Target, a shikimate kinase from Bacillota: MTGNIVLCGFMGCGKTSVGRRAAKLLGRELCDLDKYIEQREGLSITEIFARFGEQGFRQREARAVEEVSRQAGLVVASGGGTVLFPHNVELFHQNGAVILFLDVPLPALQERLKNDKRRPLLQKPNRRQVIEELFYQRAPLYRAAADITVDAGAPPVVVARRIVNLGL

Starting design, a 63-residue minibinder: MAEKEFKKLMKKLIKSKNPKLVRYGKFYKRFYKKIEKENDKKTKKFYFAQNSKYMKYLLKIYQ

The site is mostly helical. At its center is the target's stretch from Leu84 to Gln94, which includes the loop residue Phe85 along with Pro86, His87 and Glu90. It is flanked by a largely polar patch around Gln55, Arg58 and Gln59, and by a segment running from Tyr136 to Ala145. The binder's second helix lies against Pro86, His87 and Glu90, while its third spans from Leu141 across Phe85 to Gln59. All structures and binding effects described here are inferred by computation, and none has been measured.

The K34L mutant ranks far lower than the starting design. Lys34, on the binder's second helix, only grazes the target's Ala144, and with leucine there the complex has no reliable predicted arrangement. So light a contact does not explain the drop, although a mostly exposed position may suit a flexible, charged side chain better than a hydrophobic one.

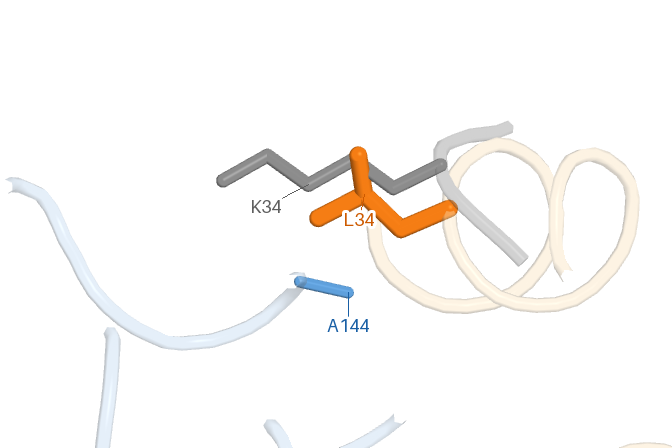
K34L near the target's Ala144, overlaid on the earlier design's pose, with the old side chain gray, the new one orange and target residues blue. In every panel, a dashed line is a polar contact in that particular model; only those that persist from model to model count as bonds in the text.

F46W, on the third helix, is predicted to be harmless but no improvement. Phe46 rests against the target's Gln137, Arg138 and Leu141, and tryptophan keeps these partners while reaching Leu84. Elsewhere, the binder's Arg30 settles against Glu90, but its Thr43 leaves Pro140 and its Tyr54 leaves Phe85. The gains and losses may cancel, and Phe46 stays.

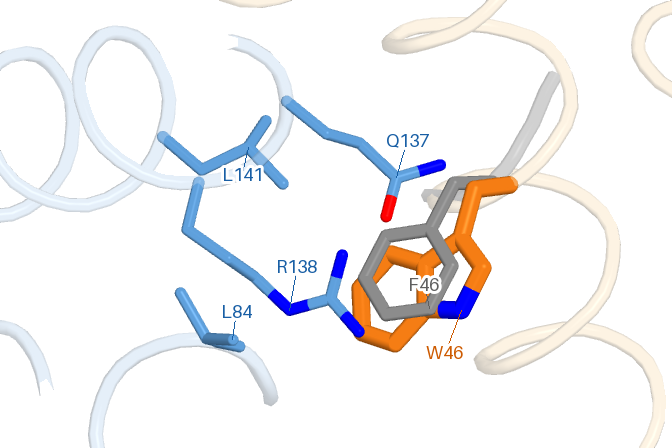
F46W with the target's Leu84, Gln137, Arg138 and Leu141.

R30F comes out far behind in the prediction. The binder's Arg30, on the second helix, forms a salt bridge with the target's Glu90, and the mutant cannot be placed on the target with confidence. Phenylalanine offers a carboxylate neither a positive charge nor a hydrogen bond donor, which is the likely reason.

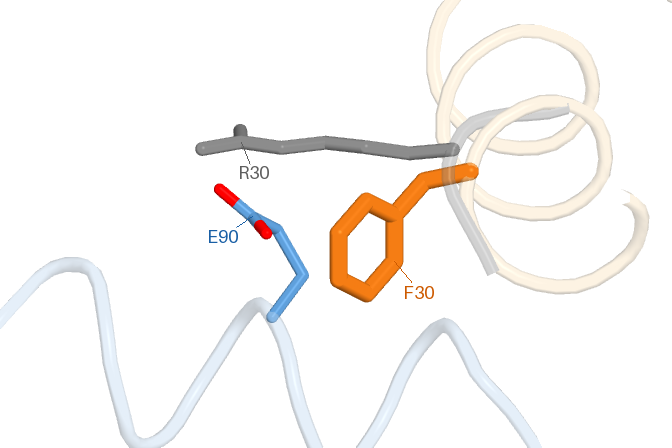
R30F beside the target's Glu90, overlaid on the earlier design's pose.

F31V is computed to be strongly unfavorable. Phe31 extends from the binder's second helix onto a nonpolar patch made of the target's Pro86, Ala144 and Ala145. With valine, no dependable binding mode emerges. This short, branched side chain probably cannot span the patch, and it is also less well suited to a helix.

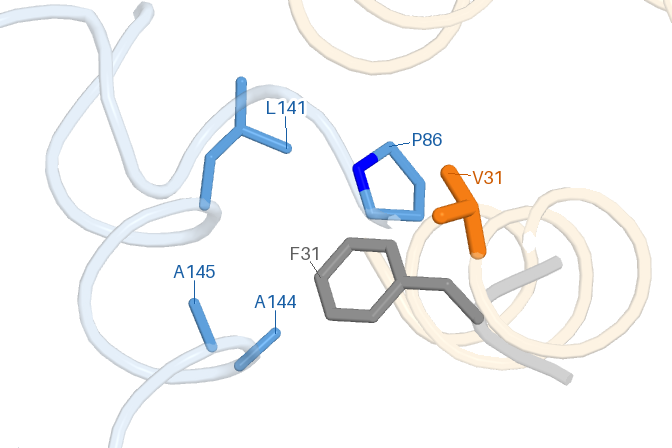
F31V overlaid on the earlier design's pose, with the target's Pro86, Leu141, Ala144 and Ala145.

At the same position, F31W is predicted to stabilize the complex. Tryptophan keeps the packing on the target's Pro86 and Ala145, trades Ala144 for Val89, and adds a hydrogen bond to Glu90. The indole seems to suit a nonpolar patch with an acidic rim, since it pairs a broad face with an NH donor. The binder's Tyr28 loses its hydrogen bond to His87 in this model, but the mutant still becomes the best design so far.

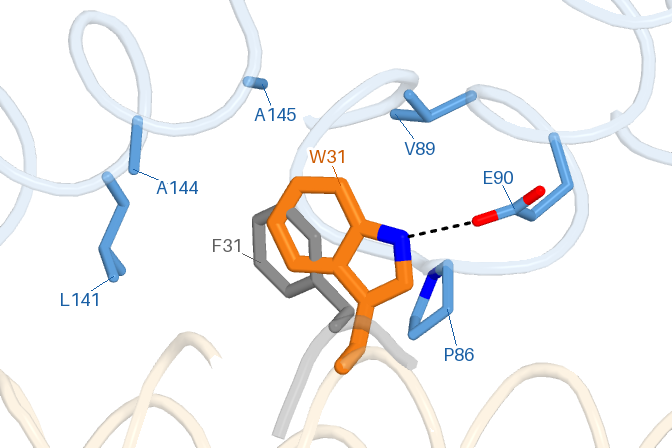
F31W among the target's Pro86, Val89, Glu90, Leu141, Ala144 and Ala145.

Adding F27W gives a mutant that ranks higher again. One helical turn from Trp31, the binder's Phe27 lies against the target's His87 and Glu90. Tryptophan retains both and extends to Leu91, so the gain plausibly comes from covering more nonpolar surface. Both tryptophans are carried forward.

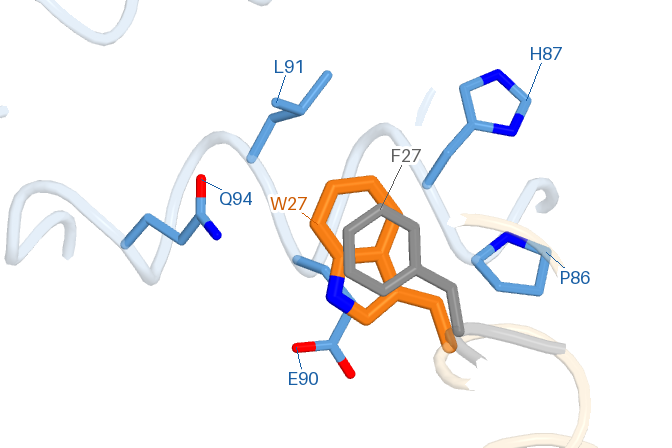
F27W with the target's Pro86, His87, Glu90, Leu91 and Gln94.

Y47M is predicted to destabilize the complex severely relative to this F27W/F31W design. Tyr47, on the binder's third helix, sits against the target's Leu84, Pro86 and Leu141, and the methionine version has no trustworthy docked structure. Methionine is also hydrophobic, so the result suggests that this cluster needs the breadth and rigidity of a ring.

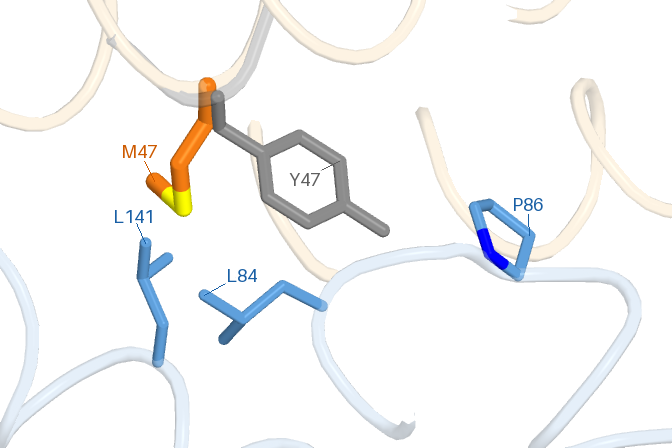
Y47M overlaid on the earlier design's pose, with the target's Leu84, Pro86 and Leu141.

R30K comes out ahead in the prediction. Like arginine, lysine at binder position 30 both lies along the target's Glu90 and forms a salt bridge with it. The new contact appears a turn away, where the binder's Lys34 now hydrogen bonds to the backbone of Ala144. The slimmer cation may let the helix seat a little differently, though the contacts do not establish this. F27W/R30K/F31W is now the best design so far.

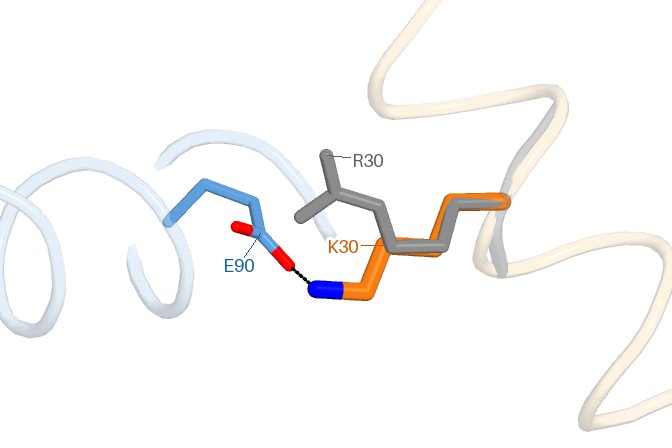
R30K beside the target's Glu90.

Q50I leaves the ranking essentially unchanged. Gln50, on the binder's third helix, leans on the target's Phe85, and isoleucine touches Leu84 as well. The added hydrophobic contact brings no clear predicted benefit, and glutamine is kept.

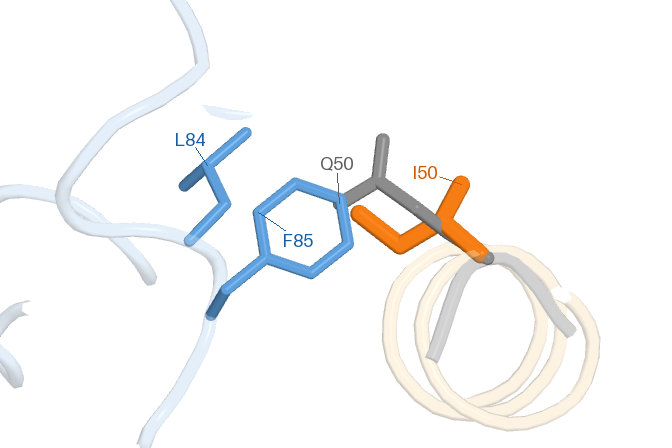
Q50I with the target's Leu84 and Phe85.

W31Y is predicted to be very harmful. In the best design so far, Trp31 covers the target's Pro86, Val89, Glu90, Ala144 and Ala145 and hydrogen bonds to Glu90, whereas the tyrosine mutant has no well-defined placement. Ring size alone cannot be the cause, because phenylalanine supported a complex in the starting design. The hydroxyl may point into nonpolar surface, where it would lack a partner.

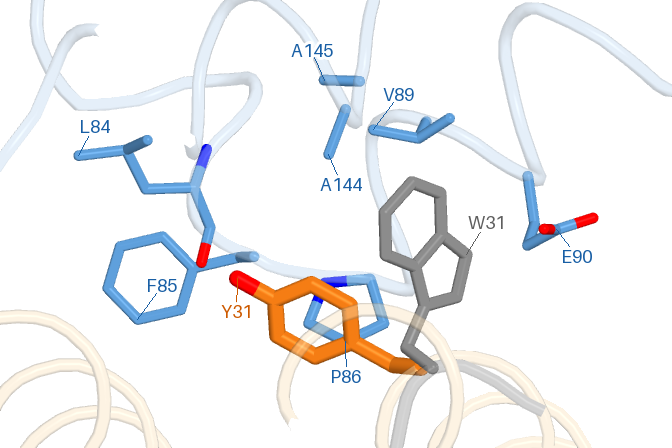
W31Y overlaid on the earlier design's pose, with the target's Leu84, Phe85, Pro86, Val89, Glu90, Ala144 and Ala145.

The R23Y mutant ranks far below the best design so far. Arg23, on the binder's second helix, hydrogen bonded to the target's Gln94 at the start, but by now it only brushes Glu66. With tyrosine, the prediction fails to settle on a complex. The contacts say little about why, although losing a positive charge near an acidic part of the target could contribute.

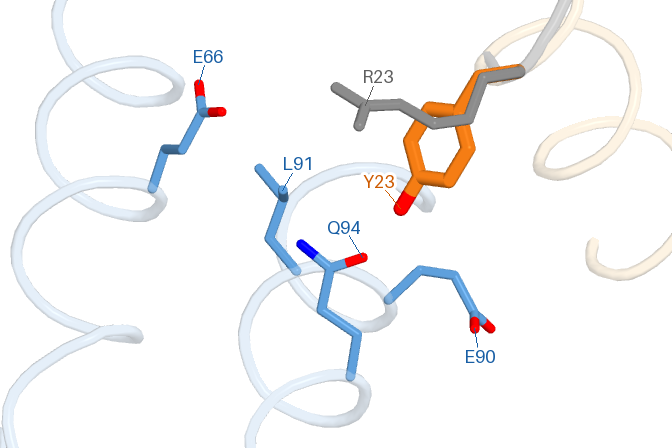
R23Y overlaid on the earlier design's pose, with the target's Glu66, Glu90, Leu91 and Gln94.

K30F is likewise computed to be highly unfavorable. It removes the side chain that packs and forms a salt bridge with the target's Glu90, and the binder's position again becomes uncertain. Phenylalanine has now fared badly in place of both arginine and lysine, which supports the inference that position 30 needs a positive charge.

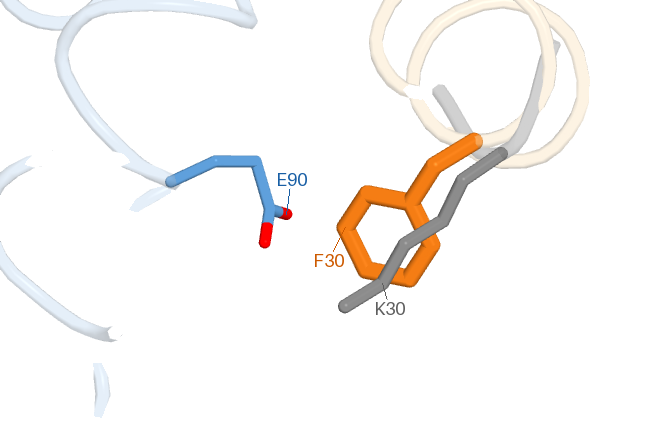
K30F next to the target's Glu90, overlaid on the earlier design's pose.

Y54R falls far behind in the prediction. The binder's Tyr54, on the third helix, nestles among the target's Arg58, Gln59, Phe85 and His87, with a hydrogen bond to Gln55 that involves the backbone. No convincing complex is obtained with arginine. The edit removes an aromatic partner for Phe85 and His87 and would put a positive charge near Arg58, and either could account for the loss.

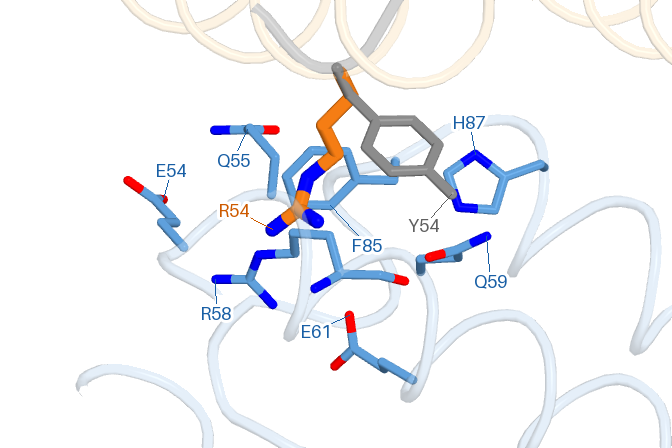
Y54R overlaid on the earlier design's pose, with the target's Glu54, Gln55, Arg58, Gln59, Glu61, Phe85 and His87.

K53E is computed to be neutral. Lys53, on the binder's third helix, makes only glancing contact with the target's Gln55, and glutamate does the same. Charge appears to matter little at this peripheral position, and the edit is not adopted.

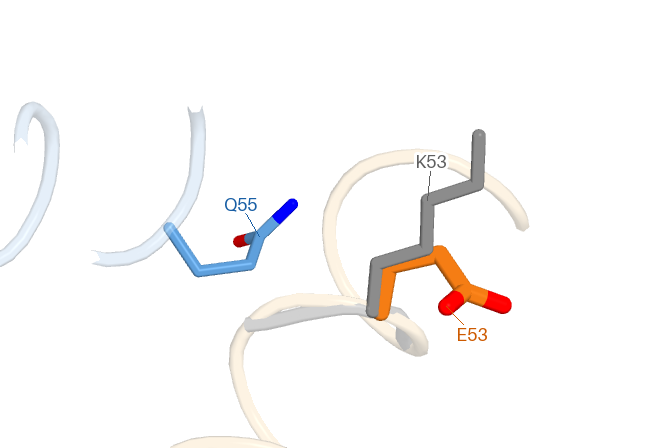
K53E near the target's Gln55.

W27Y is predicted to destabilize the complex greatly. Trp27 lies on the target's His87, Glu90 and Leu91, while tyrosine shifts to Pro86, Val89 and Glu90. The binder's Tyr28 also stops packing on His87, and its Lys30 loses both its packing and its salt bridge with Glu90. Since phenylalanine was tolerated here earlier, the hydroxyl may be what drives the rearrangement, with much of the cost arising at neighboring residues.

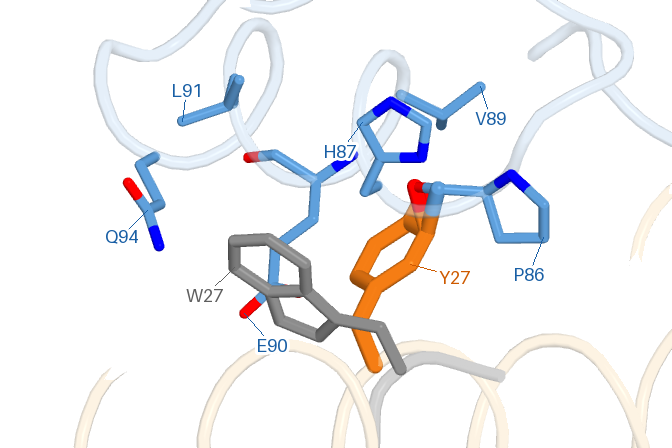
W27Y among the target's Pro86, His87, Val89, Glu90, Leu91 and Gln94.

K53H ranks much lower than the best design so far. Where the binder's lysine hardly meets the target's Gln55, histidine packs against it and forms a hydrogen bond. However, the binder's Tyr28 loses its packing on His87 and the hydrogen bond it had regained there, and Tyr47 comes away from Leu84. Engaging the edge of the site may pull the binder off more valuable central contacts, which would fit the tolerance of glutamate, a side chain that stays loosely placed.

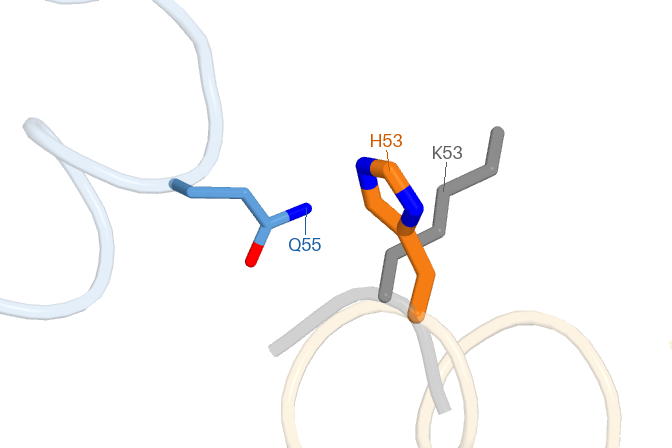
K53H with the target's Gln55.

Q50E makes no appreciable difference to the prediction. Glutamate preserves the packing of the binder's Gln50 on the target's Phe85, while bringing a negative charge close to the target's Glu54. Any repulsion seems small, perhaps because water screens it. Gln50 remains in place.

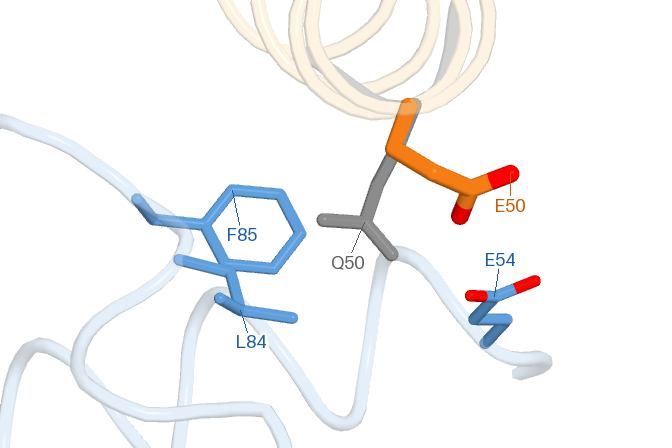
Q50E with the target's Glu54, Leu84 and Phe85.

The E38Q mutant ranks level with the best design so far. Glu38, in a binder loop, skims the target's Pro140, and glutamine skims Ala144 too. The hydrogen bond from the binder's Lys34 to the Ala144 backbone disappears without an evident penalty, so that bond alone may not explain the earlier gain from R30K. This edit is not kept.

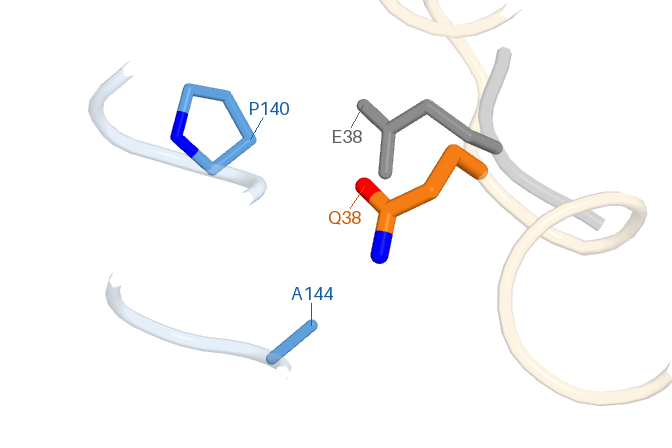
E38Q near the target's Pro140 and Ala144.

The best design overall is F27W/R30K/F31W. It ranks far higher than the starting design, and its interface is predicted with confidence.

Final sequence: MAEKEFKKLMKKLIKSKNPKLVRYGKWYKKWYKKIEKENDKKTKKFYFAQNSKYMKYLLKIYQ

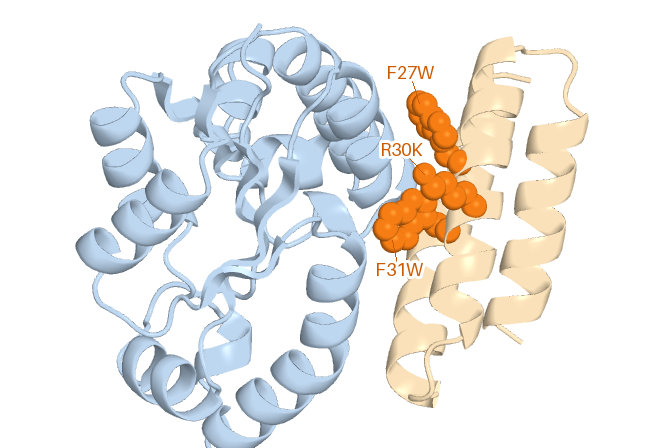
The whole final complex, with the target pale blue, the binder pale orange and the side chains that differ from the start shown as orange spheres.

The predictions favor a binder that surrounds the target's Leu84 to Leu91 stretch with aromatic side chains and gives Glu90 polar partners. On the second helix, tryptophan is preferred at position 27, over His87 and Leu91, and at position 31, where it bridges Pro86, Val89 and the alanines while hydrogen bonding to Glu90. Position 30 calls for a cation, with lysine ahead of arginine. On the third helix, the predictions favor keeping Tyr47 on the Leu84, Pro86 and Leu141 cluster and Tyr54 against Phe85 and His87. The binder's Tyr24, Tyr28, Thr43, Asn51 and Tyr57 also contact the target, but their preferences are untested.

There is some latitude at position 46, which accepts phenylalanine or tryptophan, at position 50, which accepts glutamine, isoleucine or glutamate, and at position 38, which accepts glutamate or glutamine. The predictions argue against tyrosine at 27 or 31, valine at 31, phenylalanine at 30, and exchanging the rings at 47 and 54 for methionine and arginine, respectively. They also favor keeping Arg23 and Lys34 despite their light contacts, and avoiding edge contacts, such as that of histidine at 53, that come at the expense of packing on His87 and Leu84.